User: The target is the Bacillales UPF0102 protein GCM10011571_17680: MMQVKRQQGRERRPLDRRKETGRIGEEIARRFLENKGWHILDTNWASRLGELDIIAQCEAGLVIVEVRTTRGSRFGYGFQSVGMQKQQQVRKLALQYVQSRRLFHLPLRLDVISVLLSSEDTPIRVDHIEGAF

The starting nanobody is: EVQLVESGGGVVQPGGSLRLSCAASGFTIDSVLMYWYRQAAGIERELIARISSVVPPKYVDSVKGRFTISRDNSENTMYLQMNSLRAEDTGLYYCAKVDLNVDVTEVSLIWGQGTLVTVSS

Folding the sequences together gives this model.
Amino acid sequence: MMQVKRQQGRERRPLDRRKETGRIGEEIARRFLENKGWHILDTNWASRLGELDIIAQCEAGLVIVEVRTTRGSRFGYGFQSVGMQKQQQVRKLALQYVQSRRLFHLPLRLDVISVLLSSEDTPIRVDHIEGAF
Amino acid sequence: EVQLVESGGGVVQPGGSLRLSCAASGFTIDSVLMYWYRQAAGIERELIARISSVVPPKYVDSVKGRFTISRDNSENTMYLQMNSLRAEDTGLYYCAKVDLNVDVTEVSLIWGQGTLVTVSS
């Protein structure tokens, strides 16, 4: 059933725009990995410790992919590393995922995808850093 | 082969309506970001609407409230419903998809051939 969306084009509050940016970046990153022939196992997998953005499988094994999205222009854009606290969180979550899915036999790798969006939500760059941490 | 084919353009009076179609082949439209652009004579292409599977549609201010982007996944077709058309809406209308070429970091778009909309009295 088609419904007229209430609050379609929701007021552009800073928090709503940040969530929207992240969702767009994750959509782009997921499609990028699918174009590489990777199999997406889960997205936004959560536990009490936090959330993993993308969990995929490729020839290398199981890969947890953290997505970093920036809105702007490519002038002055640079890849931003994942801070040490976030790295530790992701490693812990990855082990929880492996345990919950009984995937201990697969090699595990942690990647970062960095997505640069224009102000119009058009992706400008996608950088995939394998084994980022 | 990825292909986008626009249709539904034509001549209409100010205040009229048109519905444009973008038939896609070689990919599934529900798994990518899709766009409508337009190009008036002597001007660069202008993004007018974006559709996504994860966030609400977005429009350029000049068409908000008059244009509606949508898609029908069973027909693999994207639409642009254009109401209350004005002379300044005259131009070539293109649909586009993101080309996520995994071999390069710079992203580009794949375009259709365009469909002409003329708004004149």

Model: Every structure here is modeled, and every verdict on binding is a prediction drawn from those models, not a measurement.

User: Binder Y35, in CDR1, hydrogen-bonds to the backbone of target D121 and rests against T122. True or false: Y35F is predicted to bind less tightly than the starting design.

Model: False; predicted binding is roughly equal, so the start remains the incumbent. F35 only grazes target D121, T122 and P123. The hydroxyl's hydrogen bond seems dispensable when the ring stays.

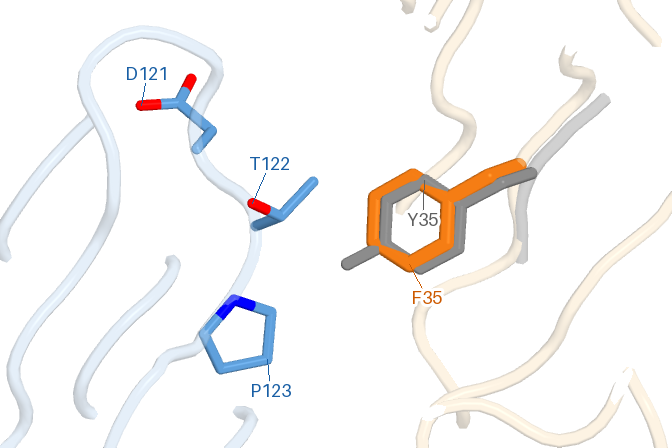
Y35F beside target D121, T122 and P123, with the old side chain gray, the new one orange and target residues blue. These views use one predicted model apiece and draw its polar contacts as dashes; the text follows the consensus of the predictions, so the two can differ.

User: Binder L33, in CDR1, lies against target I24, E27 and I28. Is L33S worth synthesizing for tighter binding?

Model: No, it is predicted to bind far worse. S33 hydrogen-bonds to target E27, but the leucine's packing is gone, and binder V102 loses target F32. A small polar group apparently cannot replace hydrophobic cover on this helix.

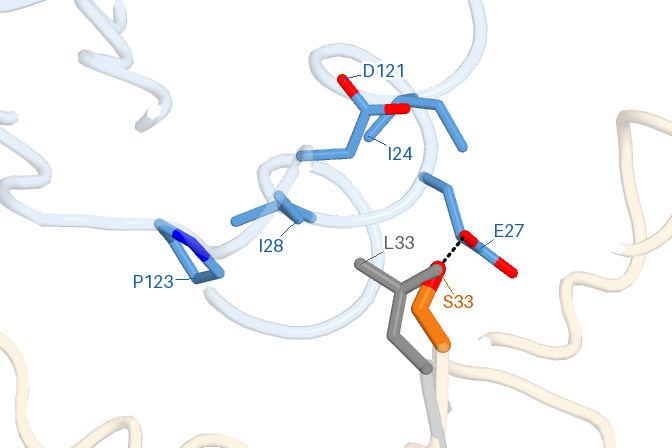
L33S with target I24, E27, I28, D121 and P123.

User: Binder V54, in CDR2, touches target R23 and E27. With V54Q as the only difference, would binding remain the same?

Model: Yes, about the same in the model, and the incumbent stays. Q54 keeps target E27 but not R23, suggesting that the latter contact matters little.

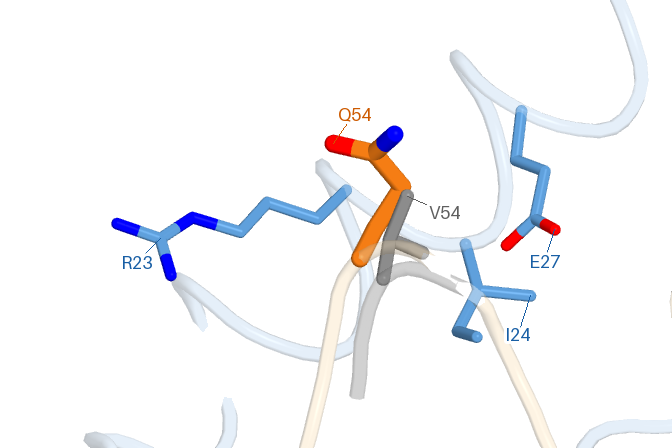
V54Q with target R23, I24 and E27.

User: Binder D103, in CDR3, has no stable target contact. What affinity change is expected for D103G?

Model: A predicted decrease. G103 makes no stable contact either. Binder S31 gains a hydrogen bond to target R31 and binder V107 reaches target V126, while binder V102 loses target F32. Glycine may make the loop too flexible.

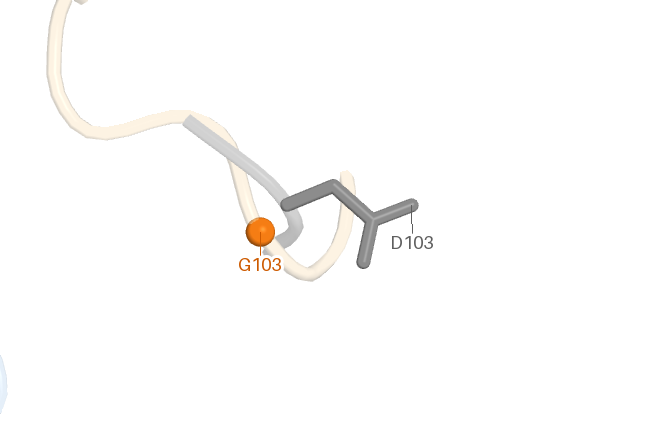
D103G, with no target residue near enough to draw.

User: Binder D30, in CDR1, also lacks a lasting contact. Would D30S raise or lower binding?

Model: Raise it, the prediction says, and this mutant becomes the incumbent. S30 has no lasting contact either, so contacts do not explain the gain.

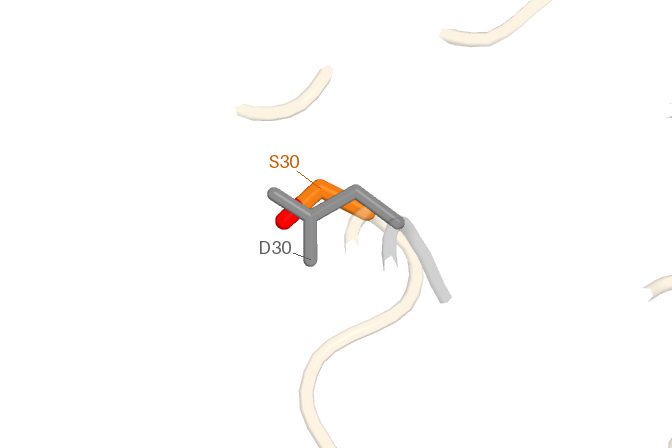
D30S, with no target residue in drawing range.

User: Binder V32, in CDR1, brushes target E27 and R31. True or false: V32L is predicted to bind less tightly than the incumbent.

Model: False; computed binding is roughly equal, and V32 stays. L32 settles against target R31, while binder R50 loses target I24, perhaps an even trade.

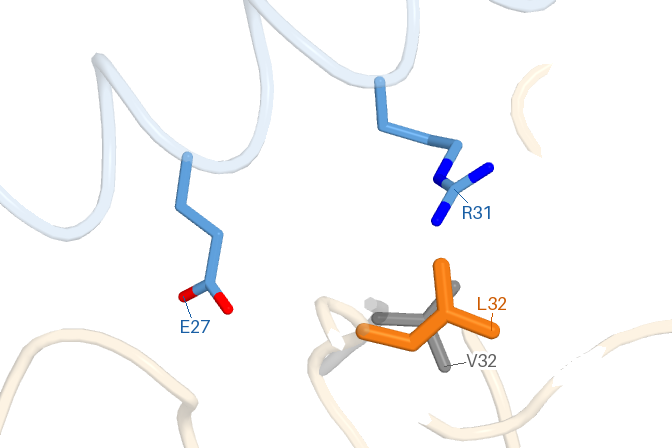
V32L near target E27 and R31, with the old binder laid onto the new pose.

User: Binder Y35 still meets target T122 and the D121 backbone. Is Y35S worth making for tighter binding?

Model: No, it is expected to bind worse. S35 holds no steady contact, and binder L33 loses target I24, E27 and I28, although binder K58 gains a hydrogen bond to the target's S119 backbone. Since phenylalanine is tolerated, the ring's bulk probably supports the surrounding packing.

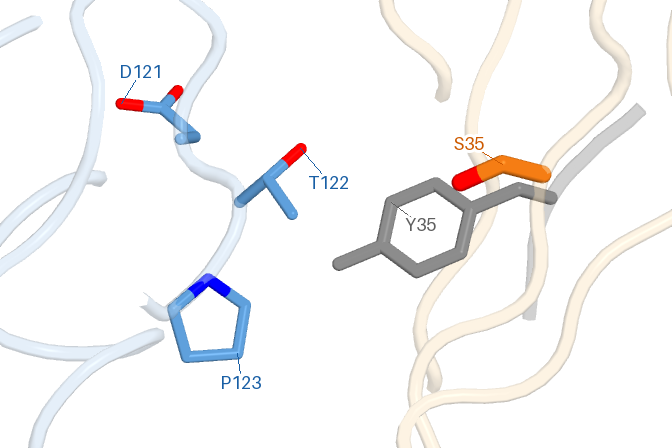
Y35S with target D121, T122 and P123.

User: In CDR1, S31 skims target R30 and R31, and Y35 meets target D121 and T122. In CDR3, L100 lies against target I28, R31 and F32, its backbone hydrogen-bonding to N35, while binder N101 grazes target F32. Would S31D/Y35G/L100W/N101Q leave binding the same?

Model: No, predicted binding falls sharply. The model cannot place this mutant reliably, so its contacts are unknown. Losing the Y35 ring or crowding the helix with tryptophan could contribute, but no single mutation can be blamed.

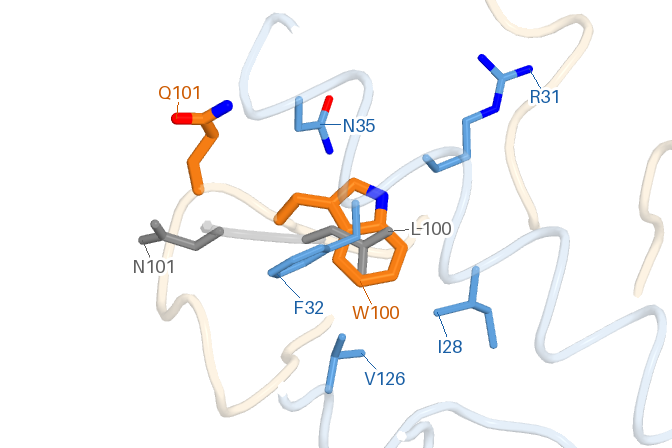
L100W/N101Q with target I28, R31, F32, N35 and V126.

User: Binder P57, in CDR2, only just reaches target R12. What is the expected affinity change for P57L?

Model: A large predicted decrease. L57 finds no stable partner, binder L33 and R50 both lose target I24, and binder S53 loses its backbone hydrogen bond to target E27. Proline's rigidity probably holds CDR2 in a shape that its neighbors depend on.

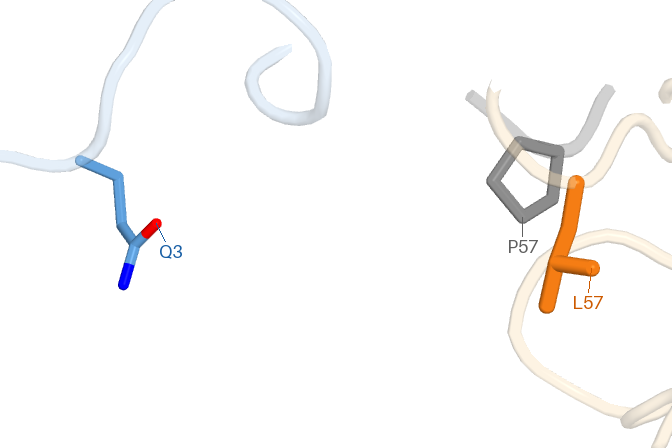
P57L with target Q3.

User: Next door, binder P56 lightly touches target E20. Should P56W raise or lower binding relative to the incumbent?

Model: Lower it, by the prediction. W56 leans on target R12, but that contact may not repay the cost of fitting a bulky ring into this loop.

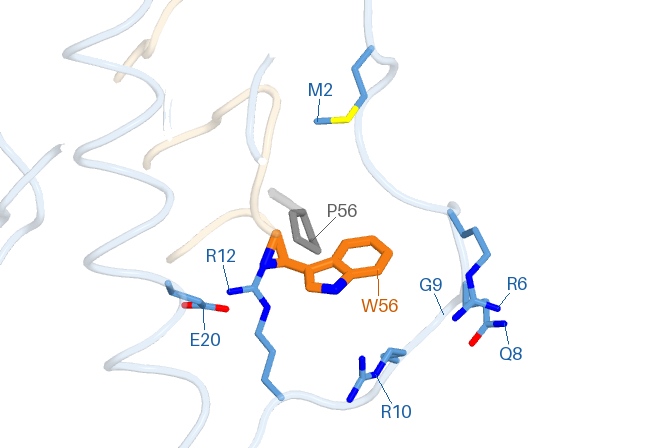
P56W with target residues including Q8, R10, R12 and E20.

User: Binder P56 brushes target E20, and CDR3's V102 contacts target F32, N35 and K36, while binder D103 and V104 have no steady partners. True or false: P56G/V102P/D103Y/V104S is predicted to bind less tightly.

Model: False; modeled binding is about equal, and the incumbent stays. G56 and Y103 make no stable contact, P102 keeps target N35 and K36, and S104 grazes target F32 and V126. Binder E106 gains a salt bridge with target R125. Individual gains and losses could be canceling.

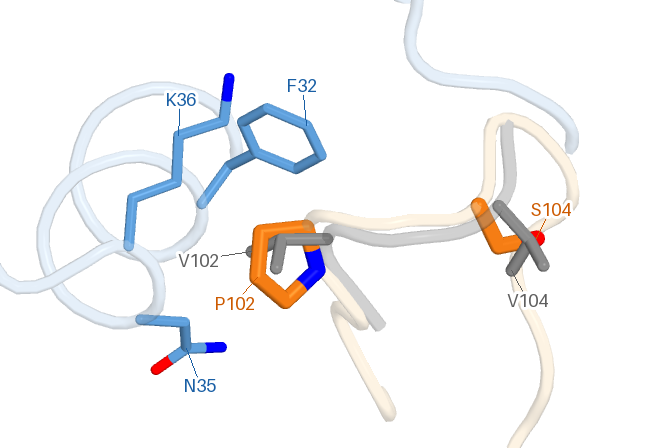
V102P/V104S with target F32, N35 and K36.

User: Binder V98, in CDR3, sits against target P123. Is V98A worth synthesizing if I want tighter binding?

Model: Yes, likely so: predicted binding improves, and V98A joins D30S in the incumbent. A98 still meets target P123, and binder Y35 gains packing against target D121. The smaller side chain may let this target loop seat more comfortably.

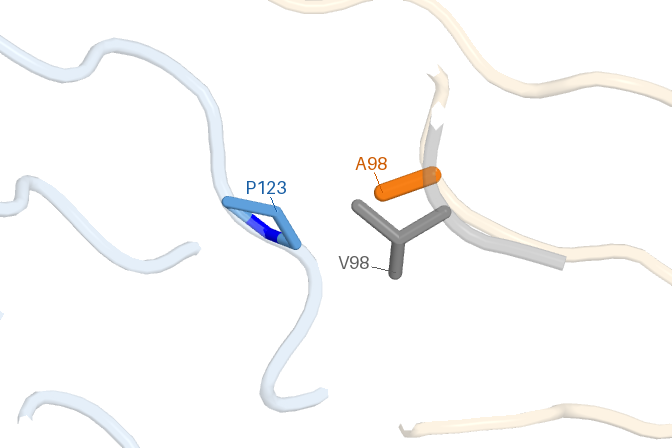
V98A with target P123.

User: In this incumbent, binder V32 still skims target E27 and R31. If V32L were the only change, would binding hold level?

Model: Yes, it is predicted to, so the mutation is not kept. L32 rests on target R31 and binder E106 forms a salt bridge with target R125, while binder L33 loses target E27. The added packing again seems to bring no net benefit.

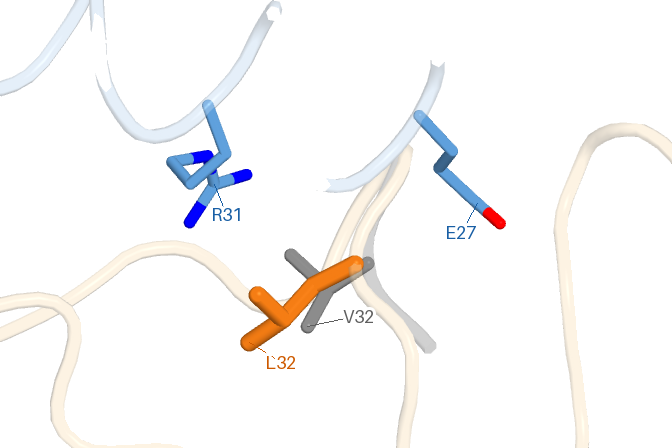
V32L with target E27 and R31.

User: Binder S31 hydrogen-bonds to target R31, binder V32 grazes target E27 and R31, and CDR3's V104 and S108 lack stable contacts. What affinity change is expected for S31G/V32L/V104S/S108T?

Model: A predicted increase, and all four enter the incumbent. G31 brushes target E27 and R31, L32 lies against R31, S104 grazes target V126, and T108 has no steady partner. Binder T28 gains a backbone hydrogen bond to target R31, and binder T105 and E106 gain packing against target D127 and R125, respectively. Binder L33 loses target I24 and E27. Both loops may be settling into a better fit, but no one mutation earns the credit, and V32L alone looks neutral.

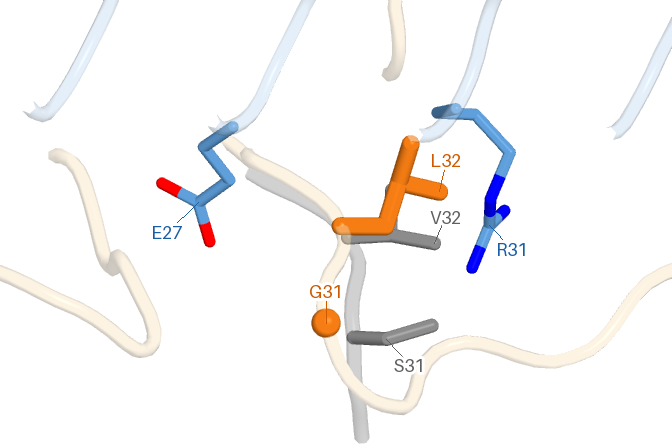
S31G/V32L with target E27 and R31.

User: Binder D103 remains without a stable contact. Would D103Y be expected to raise or lower binding?

Model: Neither; predicted binding is essentially unchanged, and D103 stays. Y103 also has no steady partner. The charge therefore seems unnecessary, which fits flexibility as the trouble with glycine here.

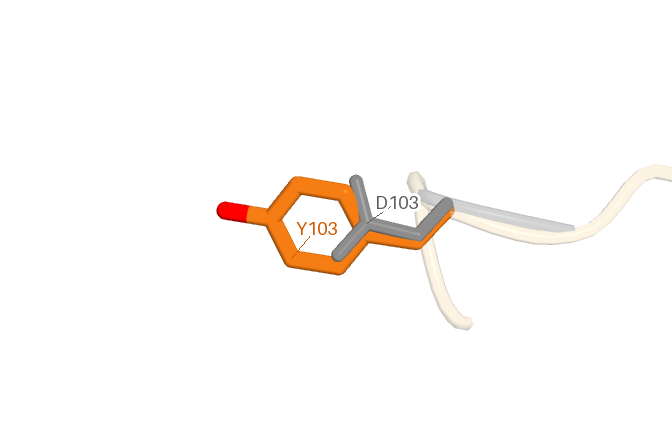
D103Y, with no target residue close enough to show.

User: Which design is best overall, and what does this target want from a binder?

Model: The best carries D30S/S31G/V32L/V98A/V104S/S108T and is predicted to bind far better than the start, with a confidently modeled interface. Its sequence is: EVQLVESGGGVVQPGGSLRLSCAASGFTISGLLMYWYRQAAGIERELIARISSVVPPKYVDSVKGRFTISRDNSENTMYLQMNSLRAEDTGLYYCAKADLNVDSTEVTLIWGQGTLVTVSS

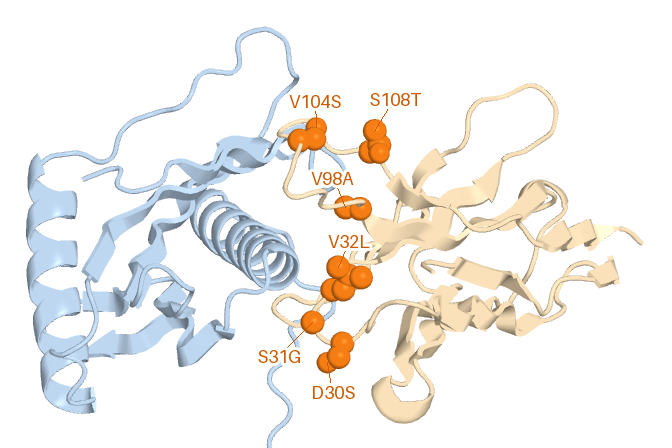
The final complex, with the target pale blue, the binder pale orange and side chains that differ from the start as orange spheres.

Along the target's helical face, the predictions favor hydrophobic side chains: binder L33 and L100 on target I28, binder V55 on target I24, and binder L32 and L100 against target R31. Polar groups complete the fit, with binder S52 and S53 hydrogen-bonding to target E27, and the backbones of binder T28 and S30 to target R31.

At the target's S119 to P123 loop, they favor an aromatic ring at binder position 35 and alanine over valine at 98. Binder R50 and K58 form salt bridges with target D121. Farther along, binder T105 and V107 pair backbone to backbone with target V126 and I124, and binder E106 forms a salt bridge with target R74, though no mutant tests these pairings or bridges directly.

Away from the main contacts, the predictions favor serine over aspartate at binder position 30 and keeping proline at 57. They argue against serine at 33 or 35, tryptophan at 56 and glycine at 103.